Researcher: The target is a TusA family sulfurtransferase from Actinomycetes.

Target sequence: MSGPAQVLDCRGQRCPLPVIALARRLPGLPVGSVLRVLADDPAAAVDIPAWCRMRGQEFVAAVPDGPGYDVRRTH

Starting minibinder: SENSEEYKEIRVYLEEDGLEILISAGGEEKVYYIPYEEFDEDTIEVVIDLVKEFVKGYEEIEEEDKKTPNEVRLSSPESLKNFLKEFLEELENQ

Modeller: All structures here, and all verdicts on binding, are computed rather than measured.

Researcher: The first step is Y33H/L50Y. Binder Y33 touches target R14 and shares a backbone hydrogen bond with C15; binder L50 rests against target V19, D47 and W51. Is the binder predicted to stick better?

Modeller: No, predicted binding is far worse, so the start remains the parent. H33 only grazes the target, while Y50 reaches target M54 and D47's backbone but leaves W51. Binder Y32 also loses target D47, suggesting that the bulkier ring disturbs its neighbours.

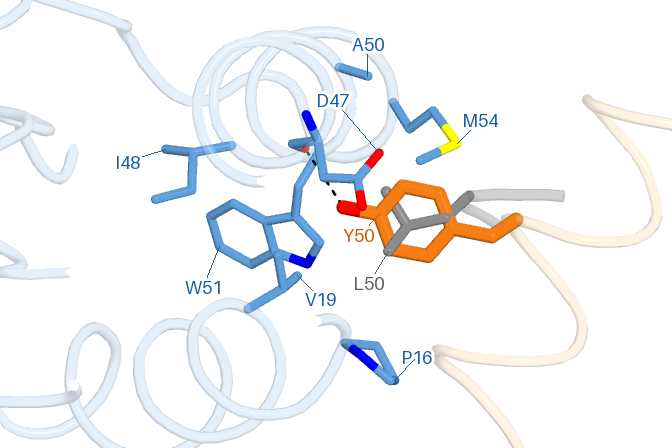
L50Y near target V19, D47, W51 and M54, with the old side chain gray, the new orange and target residues blue. The close-ups each come from a single predicted structure, whose polar contacts are dashed; the discussion ignores those that don't recur across predictions.

Researcher: K30T/L50Y repeats that tyrosine and replaces K30, which forms a salt bridge with target D47. Say whether it raises predicted binding.

Modeller: It doesn't; it lowers it sharply. The binder cannot be placed reliably, so contacts offer no explanation, though suspicion falls on the shared L50Y.

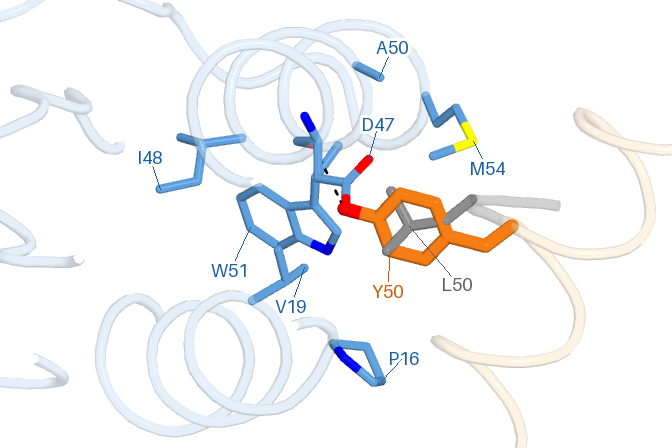
L50Y beside target V19, D47 and W51.

Researcher: Binder Y32 lies against target C15 and P16 and hydrogen-bonds to D47; binder V46 touches target V19 and I20. Would Y32L/V46M be worth keeping?

Modeller: Not especially; computed binding barely changes, and the parent stays. L32 loses target D47 and binder E45 loses target R55, but M46 adds target W51, which may compensate.

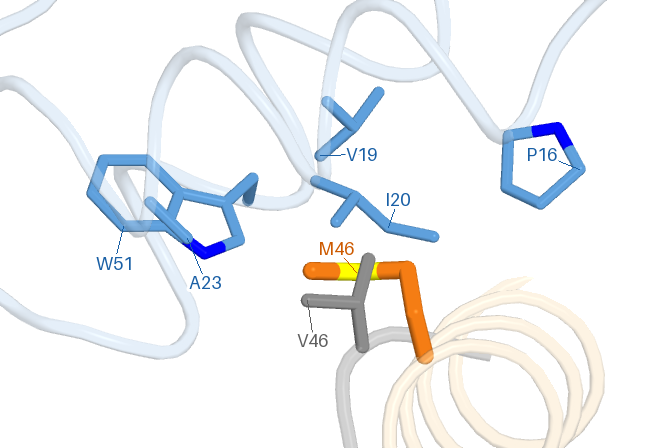
V46M among target V19, I20 and W51.

Researcher: Would E6N/Y33P count as affinity-maturing? Loop residue E6 has no stable target contact, and strand residue Y33 meets target R14 and C15.

Modeller: Yes, it matures predicted affinity and becomes the parent. N6 makes no stable contact either; P33 keeps target R14 but loses the C15 backbone bond. The contacts don't explain the gain, though proline might hold the strand in a useful shape.

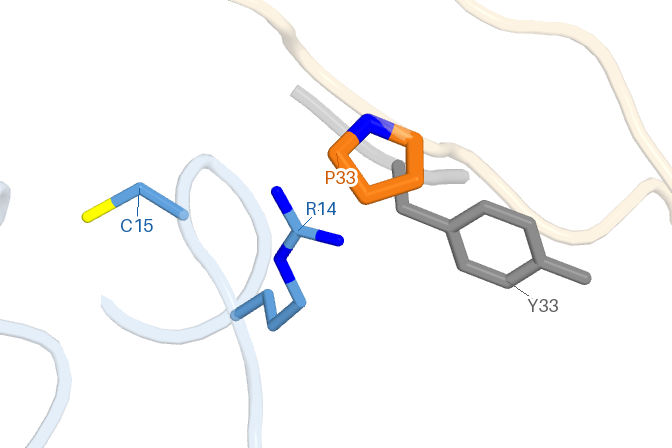
Y33P beside target R14 and C15.

Researcher: Y32A/D49L replaces the ring on target C15, P16 and D47, and a helix aspartate that touches target M54 and pairs with R55. Does the binder become less sticky?

Modeller: Yes, less sticky in the prediction. A32 retains only target P16, and L49 touches target M54 and R55 without a salt bridge. Reduced packing and lost polar bonds could both contribute.

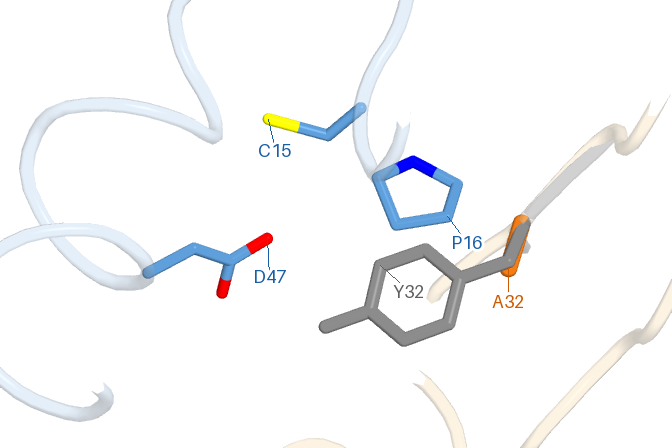
Y32A facing target C15, P16 and D47.

Researcher: Y32W/E45Y enlarges that same ring and replaces a helix glutamate that just brushes target R55. Does the binder stick better?

Modeller: No, modelled binding worsens. W32 keeps target C15, P16 and the D47 hydrogen bond but no longer nestles against D47; Y45 finds no steady partner. Tryptophan may fit less snugly, or the lost charge may matter.

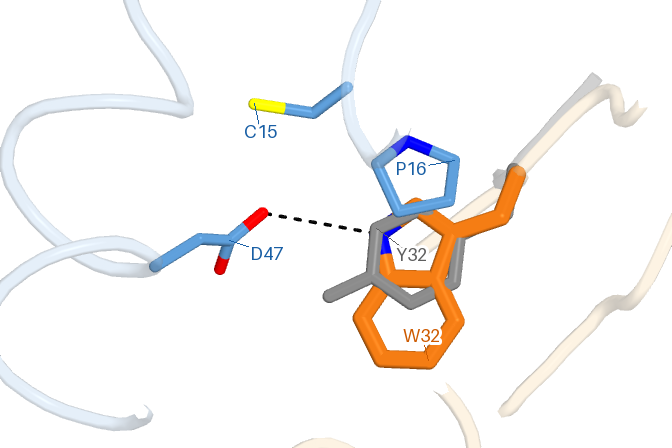
Y32W facing target C15, P16 and D47.

Researcher: Binder loop residue E38 touches target L17 and pairs with R24, while L50 meets target V19, D47 and W51. Say whether E38I/L50Q raises binding.

Modeller: It doesn't; predicted binding falls steeply. I38 keeps only target L17, and binder D42 also loses target R24. Q50 trades its packing for a hydrogen bond to target D47's backbone, probably a poor exchange on a largely hydrophobic patch.

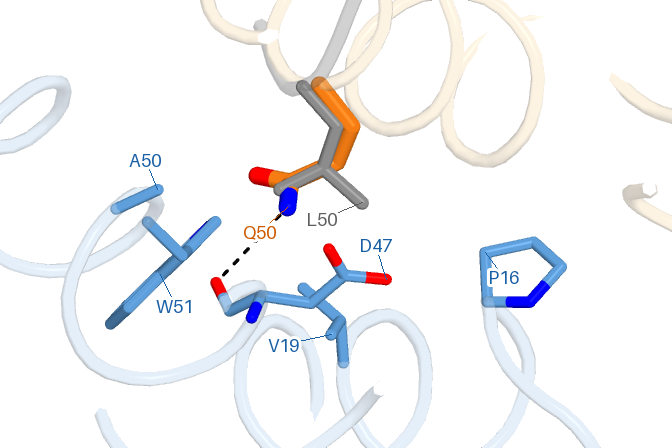
L50Q near target V19, D47 and W51.

Researcher: K30H/D42L replaces the binder's salt-bridge partners at those positions for target D47 and R24, respectively. Would it be worth adopting?

Modeller: Not especially; expected binding hardly moves. H30 skims target D47, and L42 lies against target A23 and R24. New packing may offset the bridges, or they may contribute little.

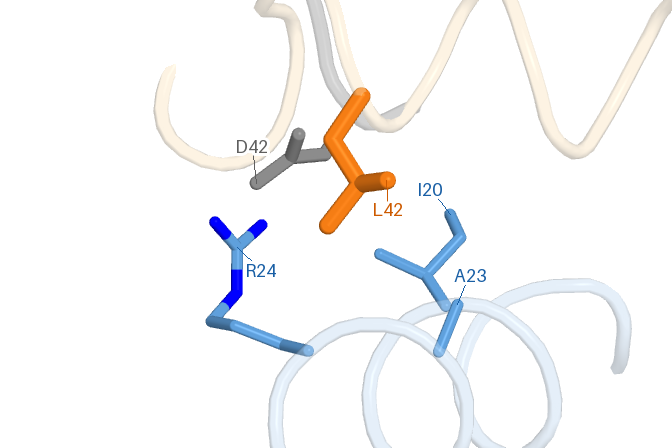
D42L beside target I20, A23 and R24.

Researcher: On the binder's helix, K52 touches target M54, and E53 touches target A50 and M54 while pairing with R53. Would K52Y/E53V mature affinity?

Modeller: No, predicted affinity stays flat. Y52 scarcely reaches target M54, and V53 preserves the packing without the salt bridge, suggesting that bridge is dispensable.

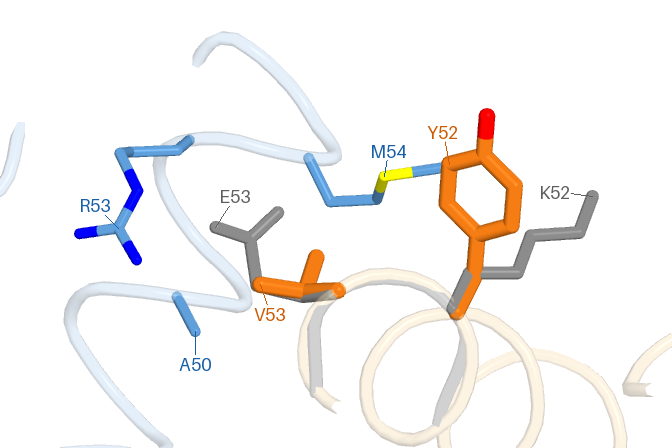
K52Y/E53V opposite target A50, R53 and M54.

Researcher: Binder K30 pairs with target D47, and P33 rests on target R14. With K30Q/P33Y, is the binder less sticky?

Modeller: Yes, it is predicted to be. Q30 hydrogen-bonds to target D47, Y33 regains the backbone bond to target C15, and binder D42 loses target R24. Since replacing K30 is tolerated in K30H/D42L, losing proline seems the likelier cause.

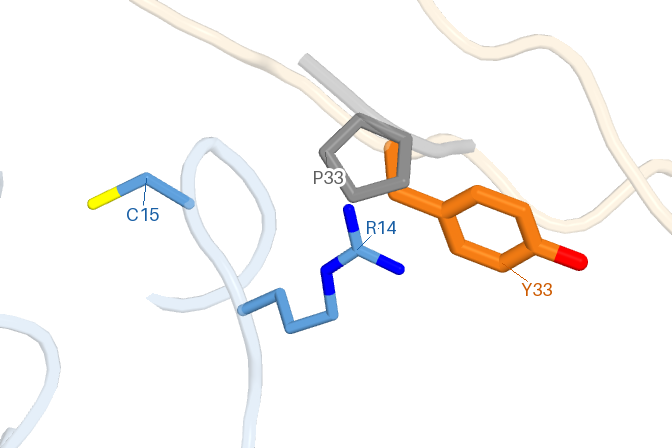
P33Y beside target R14 and C15.

Researcher: T43A/E53D shortens two helix residues: T43, on target I20, and E53, on target A50, R53 and M54. Does the binder stick better?

Modeller: Yes, computed binding improves, and this becomes the parent. Both positions keep their partners, while binder D42 loses its salt bridge to target R24, so contacts don't account for the gain. Shorter side chains might let the helix settle more comfortably.

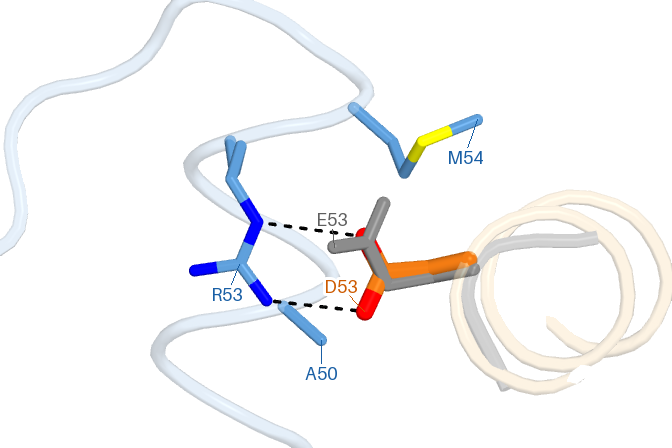
E53D opposite target A50, R53 and M54.

Researcher: Neither S4, in a binder loop, nor V51, in its helix, steadily contacts the target. Say whether S4G/V51A raises binding.

Modeller: It doesn't; modelled binding is flat. The replacements make no lasting contact either, which is probably why.

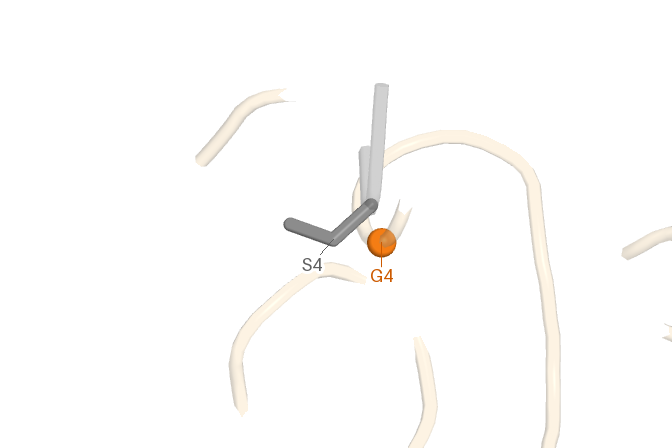
S4G, with no target residue close enough to draw.

Researcher: Binder L50 sits on target V19, D47 and W51; D53 touches target A50 and M54 and pairs with R53. Would L50I/D53Y be worth keeping?

Modeller: Not especially; predicted binding barely changes. I50 loses target W51, which binder D49 picks up, and Y53 lies against target A50, R53 and M54. Isoleucine plausibly works because it resembles leucine in size and hydrophobicity.

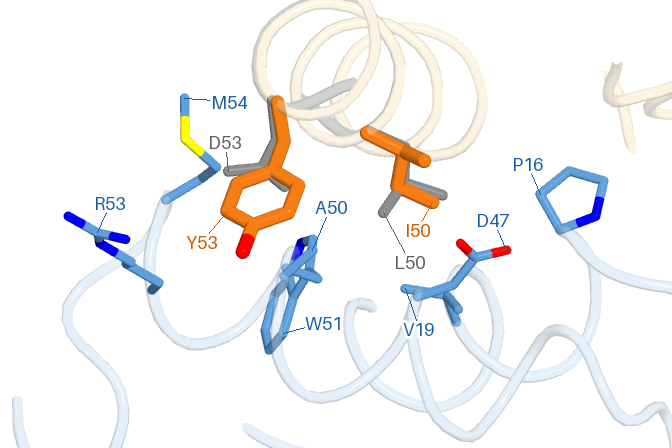
L50I/D53Y near target V19, D47, W51, R53 and M54.

Researcher: P33Y/A43T restores the starting residues where the parent touches target R14 and I20, respectively. Is that affinity-maturing?

Modeller: No, it erodes predicted affinity. Those contacts persist, but Y33 makes no backbone bond to target C15, and binder V47 loses target P16. This fits a preference for proline, although threonine could share the blame.

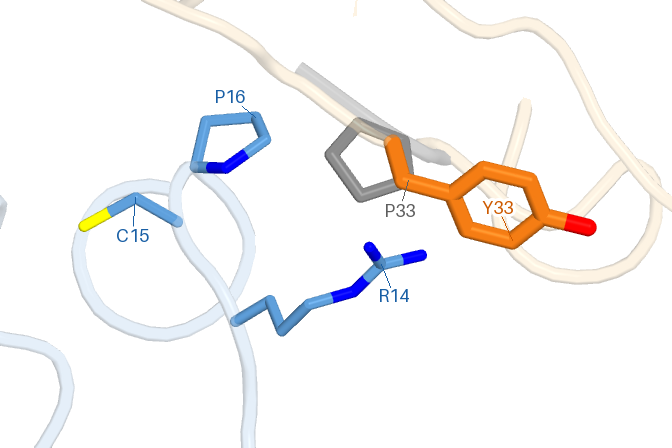
P33Y beside target R14, C15 and P16.

Researcher: Binder A43 touches target I20, while D49 touches target M54 and pairs with R55. Does A43I/D49E make the binder less sticky?

Modeller: Yes, far less sticky, as modelled. I43 adds target P16; E49 keeps the target R55 bridge but leaves M54. Binder P35 loses target L17, and binder E38 loses target R24, so the added bulk may shift the neighbouring loop.

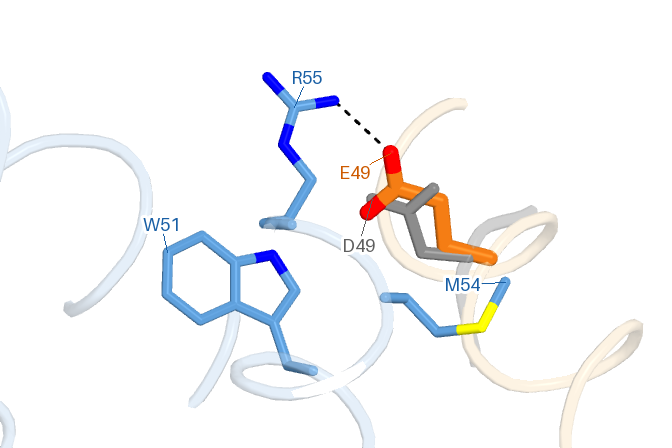
D49E near target W51, M54 and R55.

Researcher: Binder E38 touches target L17 and holds R24 through a salt bridge and a backbone hydrogen bond; L50 meets target V19, D47 and W51. Does E38P/L50M stick better?

Modeller: No, predicted binding is much worse. P38 retains only the backbone bond, and M50 exchanges target V19 for M54. Lost loop contacts, a poorly fitting methionine, or both may be responsible.

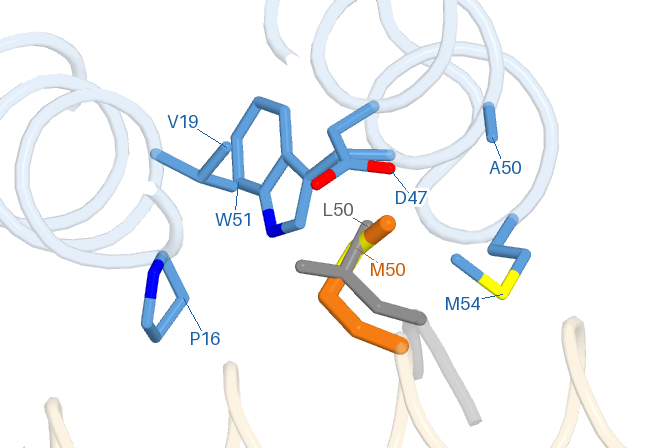
L50M among target V19, D47, W51 and M54.

Researcher: Binder V47 touches target P16, and D49 engages target M54 and R55. Say whether V47A/D49S raises binding.

Modeller: It doesn't; computed binding is about level. A47 has no steady contact, S49 keeps only target M54, and binder L50 loses target V19. Those contacts appear expendable here.

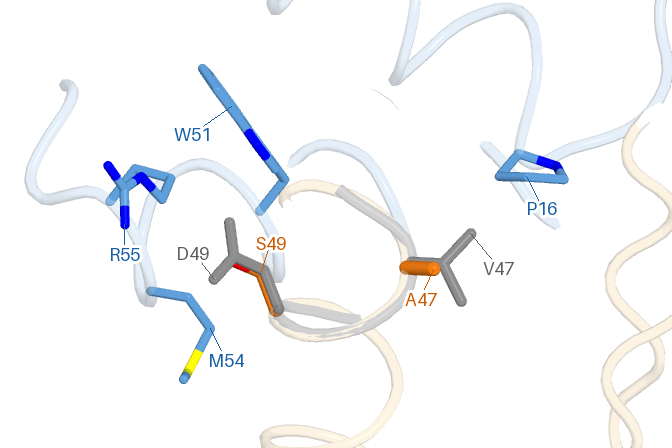
V47A/D49S near target P16, W51, M54 and R55.

Researcher: Binder strand residue I34 touches target P16, and helix residue L50 covers target V19, D47 and W51. Would I34M/L50P be worth keeping?

Modeller: No, expected binding declines greatly, and no trustworthy bound arrangement emerges. Proline lacks the backbone hydrogen a helix relies on, so it may distort this one.

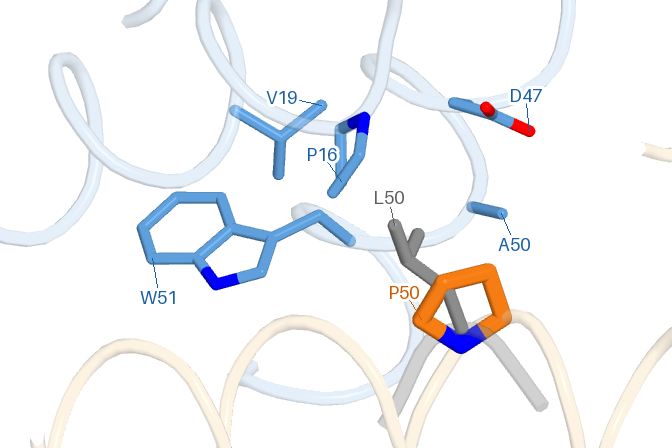
L50P beside target V19, D47 and W51.

Researcher: Which design comes out best overall?

Modeller: The parent carrying E6N/Y33P/T43A/E53D. It is predicted to bind far better than the start, with a confidently modelled interface.

Its sequence: SENSENYKEIRVYLEEDGLEILISAGGEEKVYPIPYEEFDEDAIEVVIDLVKDFVKGYEEIEEEDKKTPNEVRLSSPESLKNFLKEFLEELENQ

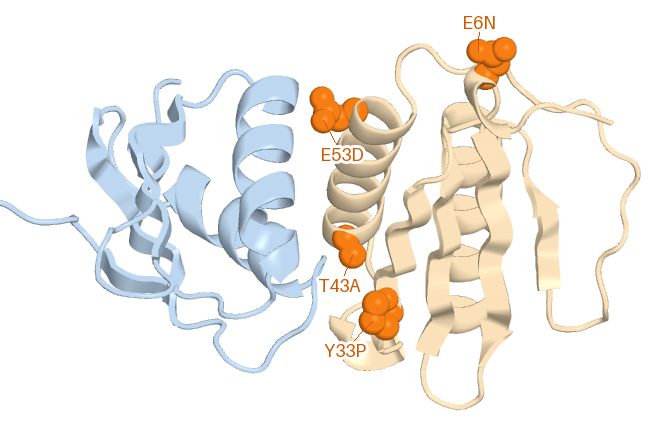
The whole final complex, with the target pale blue, the binder pale orange and side chains that differ from the start as orange spheres.

Researcher: What does this target want from a binder?

Modeller: The predictions favor a strand and helix covering the hydrophobic surface of target P16, L17, V19, I20, W51 and M54, with acidic residues near the flanking arginines. On the binder's strand, they favor tyrosine at 32, which both packs and hydrogen-bonds to target D47, and proline at 33 against target R14. In the loop, they favor keeping E38 against target L17 and R24.

On the binder's helix, they favor leucine or isoleucine at 50, and a small alanine at 43 together with aspartate at 53. Salt bridges from binder positions 30, 42, 45, 49 and 53 look negotiable, since each disappears in some variant without a predicted loss.

They argue against aromatic, polar, methionine or proline replacements at 50, alanine or tryptophan at 32, removing E38, and enlarging 43 and 49 together. Every step pairs two substitutions, so each preference at a single position remains an inference.